User: How does this starting nanobody sit on its target, a SiaC family regulatory phosphoprotein domain-containing protein from the Bacteroidota/Chlorobiota group?

Target: MENLIIEGVKSTYFTPQVIFNAETGECSITGESYLEDTWDFYRPILGWLKQYAEEVKNPVTFTFDLTYYNTSSSKCFLDIVKQLKEYQDAGGSVVINWKHPEDDDDIREEAEDYKNFLNIDINIISY

Nanobody: QVQLVESGGGLVQPGGSLRLSCAASGFTSSIYDAGWYRQAPGKQRELVARFFVWRKSTYADSVKGRFTISGDNAKNTVYLQMNSLKPEDTAVYYCNADQGFGSDFDDDYDYWGQGTQVTVSS

Structure prediction before any mutation:
Amino acid sequence: MENLIIEGVKSTYFTPQVIFNAETGECSITGESYLEDTWDFYRPILGWLKQYAEEVKNPVTFTFDLTYYNTSSSKCFLDIVKQLKEYQDAGGSVVINWKHPEDDDDIREEAEDYKNFLNIDINIISY
Amino acid sequence: QVQLVESGGGLVQPGGSLRLSCAASGFTSSIYDAGWYRQAPGKQRELVARFFVWRKSTYADSVKGRFTISGDNAKNTVYLQMNSLKPEDTAVYYCNADQGFGSDFDDDYDYWGQGTQVTVSS
């Protein structure tokens, strides 16, 4: 299957940079996520992860490297982590990294909330 | 089709209590978040409380400590417990609710029920 590469946008709305490598299983979402139609942006991302888990079945390392996002984006992140949890529960190897600026407690707490709600390990990395 | 039906409104004296319910039908997955909003005549609709399955609920400052929002995913229902009601709480109360990905419909906040009237008066 092909890599998923989406360039970030910084305009009146923001989309992150998306780099999913099908050969290595290294996946990252970097930057800012604030847009009106978040579902349309994140649907291909969820579709790619589903296909990877069904067809490739290699280890996944997924990194969230975000500095700003709205609530609709957070719902999409919840769905991504839920899908990764489902892959892990089916026997897949999953590592989730969540990076946050050291002084941003709200971003850190989001990852703690995902850990608690989905009962999944997330490596929380301050920078 | 997704439908939201509010219930539990009515007339109550100051200091009284009401419990509003928002029943969702047509959802293909669990509720992820829901909000209760209110609108008094001649005023803008305002957020009262938001429920999230993964986060703590949030509240408008004017209702903190008096109102509690909660969810029951087995029944696809969101509740608003309203205590210590004041005349200023008089309004039509509306809910919305959202489900996760996997729906055949676009997620949007345009699904509103017809509302339920809450009147706090002596």

Advisor: It has no reliably predicted position. All structures and binding changes here are computed, not measured in a lab. Numbering is sequential along each chain, not by an antibody scheme.

User: Relative to the parent sequence, meaning the best design so far, would the nanobody replacement Val53→Ile be expected to raise or lower binding?

Advisor: Raise it, most likely. The binder now settles with Ile53, in CDR2, against target Phe117. The extra carbon may improve hydrophobic packing on that ring. Ile53 is kept.

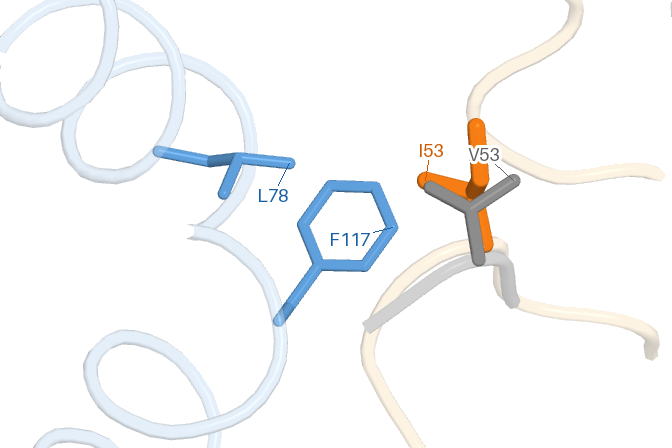
Val53→Ile near target Leu78 and Phe117, with the old side chain gray, the new one orange and target residues blue. Dashes in these pictures mark polar contacts in a single prediction; the text counts only contacts that most of the models share.

User: What would you expect Lys56→Pro to do to binding strength?

Advisor: Probably strengthen it, the prediction says. Lys56 in CDR2 has no stable contact, and proline only grazes target Asp113, so contacts hardly explain the gain. Pro56 is kept.

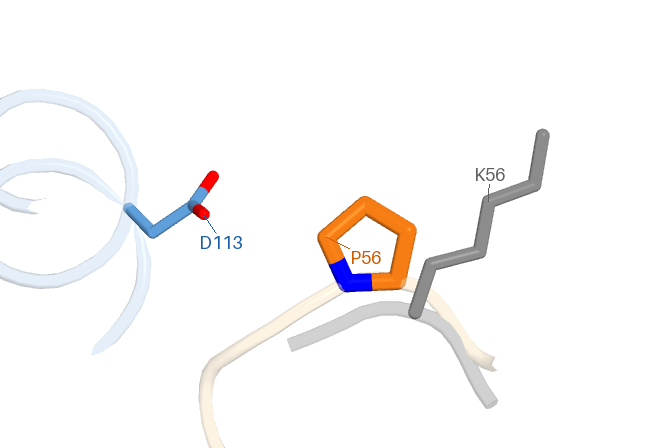
Lys56→Pro beside target Asp113.

User: Is the Asp98→Glu design likely to gain or lose affinity?

Advisor: It is predicted to lose a great deal. Either acid at this CDR3 position forms a salt bridge with target Lys75, but the pose shifts, perhaps to accommodate the longer side chain in this parent sequence. Asp98 stays.

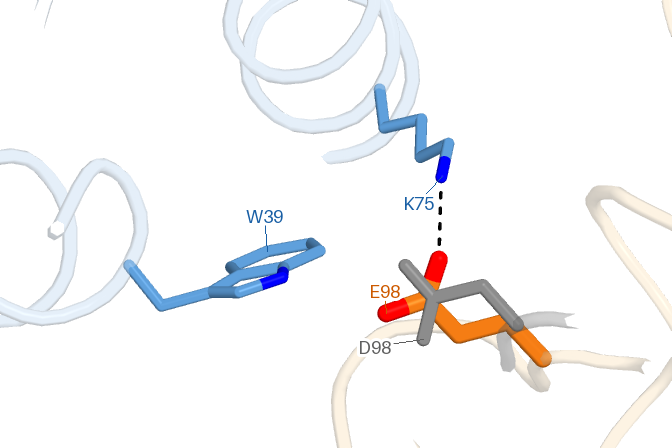
Asp98→Glu with target Trp39 and Lys75.

User: Give a verdict on Asp33→Ser: tighter, looser or the same?

Advisor: Much looser, by prediction. Asp33 in CDR1 also pairs with target Lys75. Serine offers neither charge nor much packing surface, which may be why no dependable pose emerges. It is dropped.

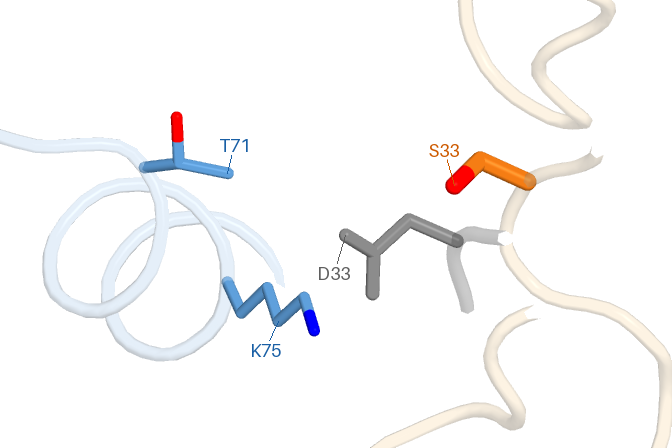
Asp33→Ser with target Thr71 and Lys75.

User: How's binding affected by Tyr32→Gly + Asp98→Glu + Gly100→Arg?

Advisor: Very negatively in the prediction, with no settled pose. Tyr32 in CDR1 lies against target Lys75, Leu78 and Asp79, hydrogen-bonding to the last, and glycine removes that side chain. Arginine adds bulk where Gly100 in CDR3 brushes target Asp79, and Glu98 is already unfavorable alone here. Any could contribute, and none is kept.

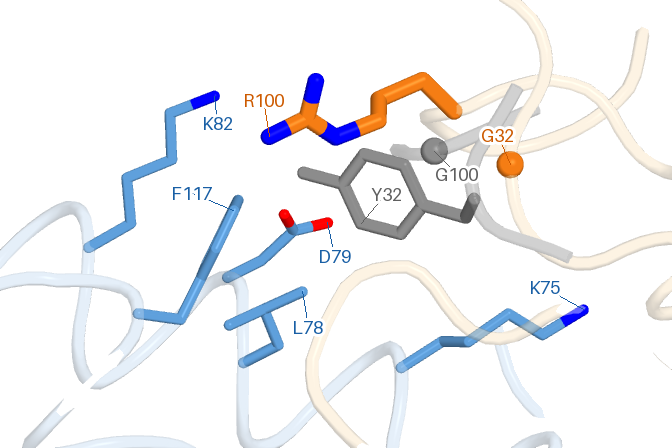
Tyr32→Gly + Gly100→Arg laid onto the parent pose, near target Lys75, Leu78, Asp79, Lys82 and Phe117.

User: Would Asp33→Ile be expected to raise or lower binding?

Advisor: Neither; predicted binding is about unchanged. The salt bridge gives way to light contact with target Thr71 and Lys75. Charge therefore seems dispensable here, and isoleucine may compensate with nonpolar surface that serine lacks. The parent sequence stands.

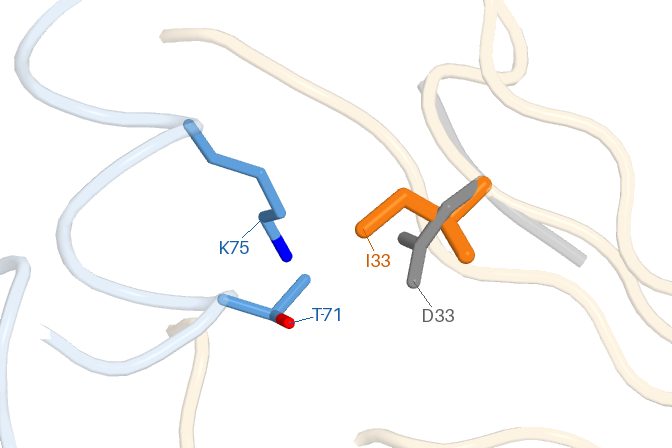
Asp33→Ile with target Thr71 and Lys75.

User: What would you expect Tyr32→Glu + Ile53→Val + Trp54→Tyr to do to binding?

Advisor: Probably weaken it greatly; no reliable pose is predicted. Trp54 in CDR2 nestles among target Ser74, Lys75, Leu78, Tyr114 and Phe117 and hydrogen-bonds to target Glu110, a space tyrosine may fill poorly. Glu32 would put an acid where a ring meets target Asp79, and Val53 undoes the earlier gain. Their effects cannot be separated, and all are dropped.

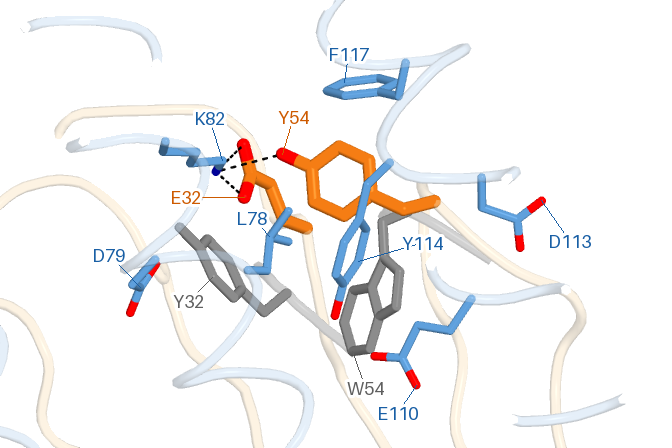
Trp54→Tyr + Tyr32→Glu near target Leu78, Asp79, Glu110, Tyr114 and Phe117.

User: Is Asp33→Ile + Asp98→Glu + Phe101→Ala + Asp106→Asn likely to gain or lose affinity?

Advisor: It is expected to gain. Ile33 trades a salt bridge for packing against target Lys75, while Glu98 retains the bridge to that lysine. In CDR3, Ala101 gives up target Leu46 but keeps target Trp39 and Asp79, including a backbone hydrogen bond to the latter. Asn106 skims target Trp39, whereas aspartate has no consistent partner. Credit cannot be divided, but Glu98's effect appears to depend on context. All four carry forward.

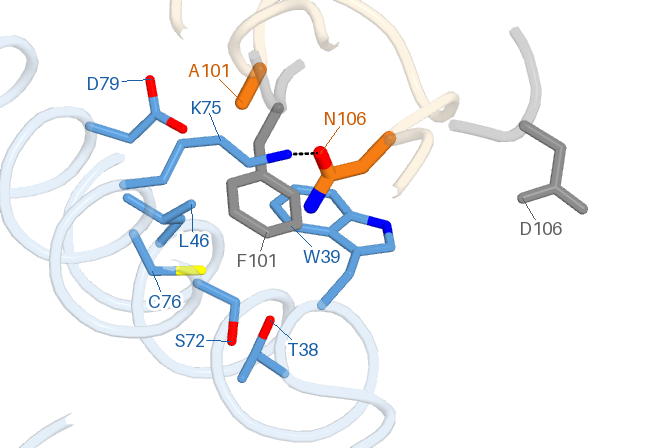
Phe101→Ala + Asp106→Asn near target Trp39, Leu46, Lys75 and Asp79.

User: Give a verdict on Ser103→Asp: tighter, looser or the same?

Advisor: About the same, as modelled. Ser103 in CDR3 makes no lasting contact, and aspartate only just reaches target Lys50, apparently too little to matter. Ser103 stays.

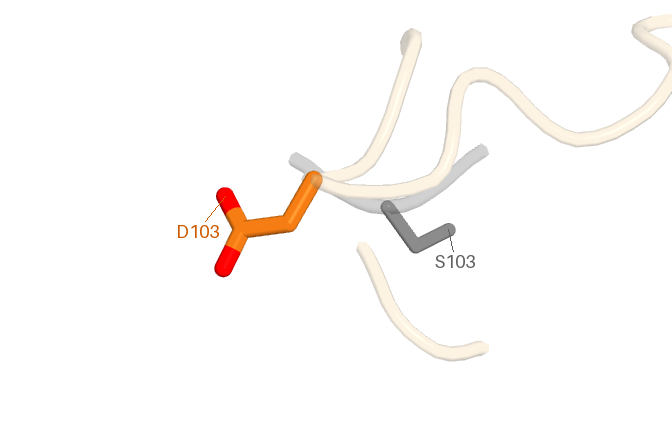
Ser103→Asp, with the old binder laid onto the new pose and no target residue near enough to draw.

User: How's binding affected by Arg55→Lys + Ser103→Asp + Asp110→Glu?

Advisor: Positively, in the prediction. Lys55 in CDR2 loses arginine's hydrogen bond to target Ser74, keeps the salt bridge to target Glu110 and rests against target Asp113. Asp103 now makes a backbone hydrogen bond to target Lys50, though it lies near the like-charged target Glu86. The binder's own position 110, in CDR3, has no regular partner either way. Binder Phe105 and Asp108 also gain contact with target Gly47 and Trp39, respectively, suggesting a better-seated loop. No single replacement can be credited, and all three are kept.

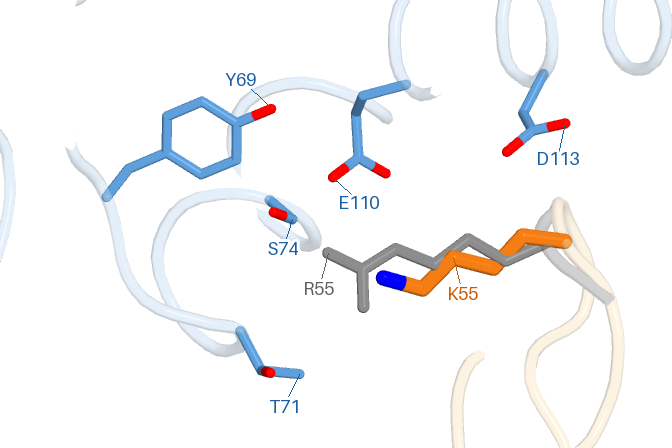
Arg55→Lys near target Ser74, Glu110 and Asp113.

User: Would Ile53→Pro be expected to raise or lower binding?

Advisor: Lower it sharply, most likely, and the predicted pose becomes unreliable. Proline may fail to cover target Phe117 as isoleucine does, or may distort the backbone beside binder Trp54. Ile53 stays.

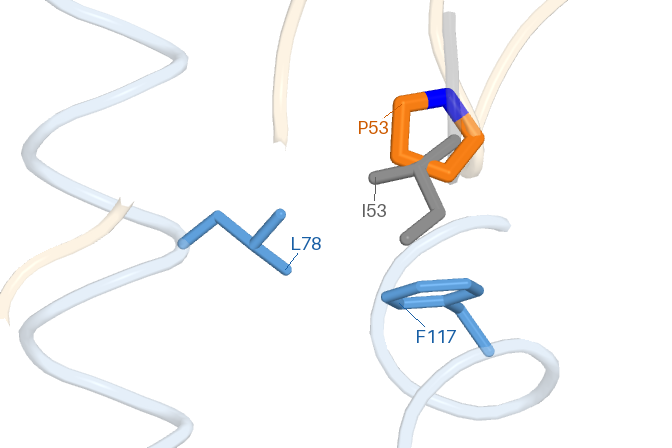
Ile53→Pro with target Leu78 and Phe117.

User: What would you expect from Lys55→Arg + Pro56→Leu + Glu98→Asp?

Advisor: Much weaker predicted binding, with no settled pose. In the parent sequence, Lys55 and Glu98 pair with target Glu110 and Lys75, and Pro56 grazes target Asp113. Arg55 and Asp98 form the same bridges in earlier designs, so contacts do not explain the loss. Proline's stiffness might matter, but it is not tested alone here. None is kept.

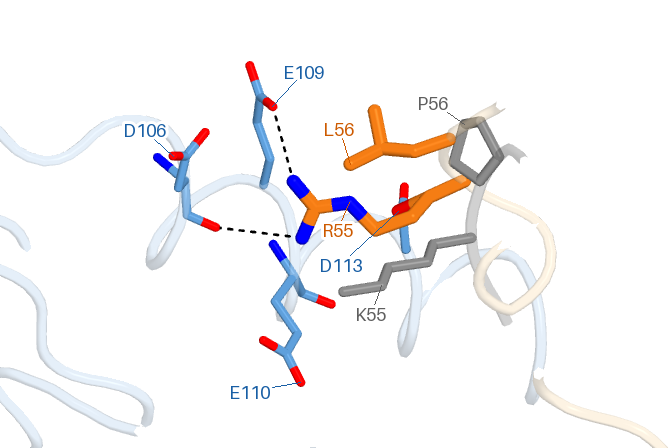
Lys55→Arg + Pro56→Leu near target Asp106, Glu109, Glu110 and Asp113.

User: Is Ile33→Leu + Ile53→Val + Gly100→Leu likely to gain or lose affinity?

Advisor: It is expected to lose heavily. Leu33 adds target Thr71 to its contact with target Lys75, Val53 still meets target Phe117, and Leu100 leans on target Lys82 where glycine brushes target Asp79. Binder Arg50 also gains target Thr71. However, binder Tyr32 and Trp54 lose packing with target Asp79 and Ser74, respectively, so the new contacts may come at the cost of unseating those rings. The parent sequence stands.

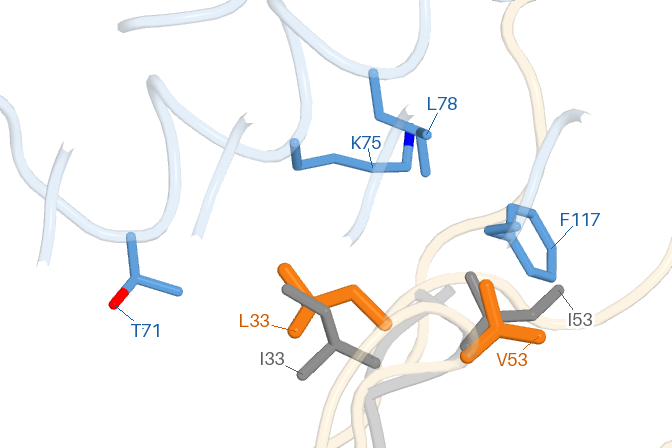
Ile33→Leu + Ile53→Val with target Thr71, Lys75, Leu78 and Phe117.

User: Give a verdict on Trp54→Tyr + Lys55→His + Ala101→Asn.

Advisor: Far looser, by prediction, with no dependable pose. Tyrosine shrinks the widely contacting ring at 54, mostly neutral histidine is a poorer partner for target Glu110, and asparagine puts a polar group where alanine meets target Trp39 and Asp79. Any could be responsible, and all are dropped.

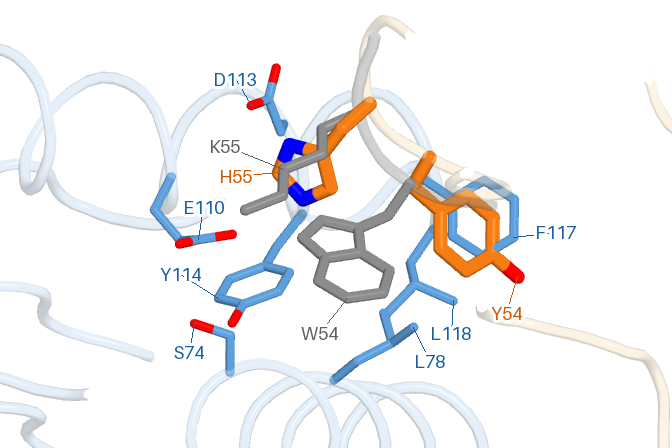
Trp54→Tyr + Lys55→His laid onto the parent pose, near target Ser74, Leu78, Glu110, Asp113, Tyr114 and Phe117.

User: How's binding affected by Pro56→Ser?

Advisor: It isn't, really, in the prediction. Only the faint touch on target Asp113 disappears. Proline's stiffness thus seems unnecessary, and its earlier gain may reflect removing lysine. Pro56 stays.

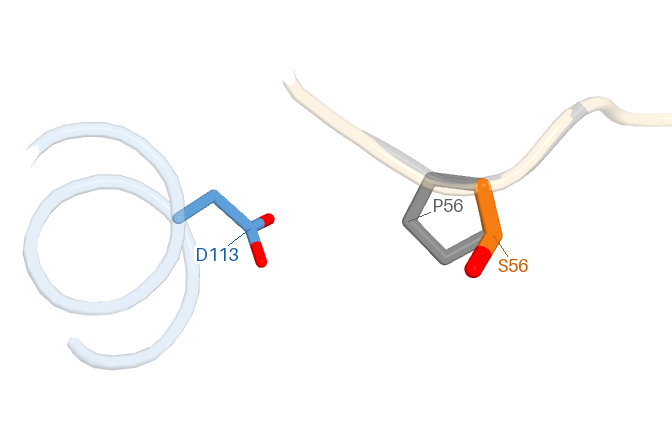
Pro56→Ser beside target Asp113.

User: Which design is best overall?

Advisor: The one completed by Arg55→Lys + Ser103→Asp + Asp110→Glu, which also carries Ile33, Ile53, Pro56, Glu98, Ala101 and Asn106. It is predicted to bind far better than the start, with a confidently modelled interface.

Final design: QVQLVESGGGLVQPGGSLRLSCAASGFTSSIYIAGWYRQAPGKQRELVARFFIWKPSTYADSVKGRFTISGDNAKNTVYLQMNSLKPEDTAVYYCNAEQGAGDDFNDDYEYWGQGTQVTVSS

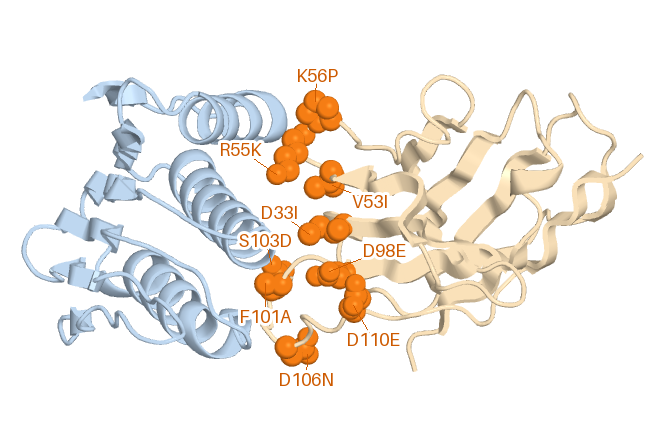
The whole final complex, with the target pale blue, the binder pale orange and side chains that differ from the start as orange spheres.

User: What does this target want from a binder?

Advisor: The predictions favor aromatic and hydrophobic side chains against its helices: Tyr32 on target Lys75, Leu78 and Asp79, Ile53 on target Phe117, and Trp54 spanning target Leu78 and Tyr114, though neither binder ring is replaced alone. They also favor an acid at 98 for target Lys75 and a positive charge at 55 for target Glu110. Position 33 accepts aspartate or isoleucine. CDR3 extends the interface through backbone hydrogen bonds at 99, 101 and 103 and through Phe105, which covers the patch around target Trp39 and Leu46.

They disfavor serine at 33, proline at 53, and combinations that replace Tyr32 or Trp54 or enlarge Gly100. Position 56 seems to suit compact residues, and the better acid at 98 appears to depend on the surrounding replacements.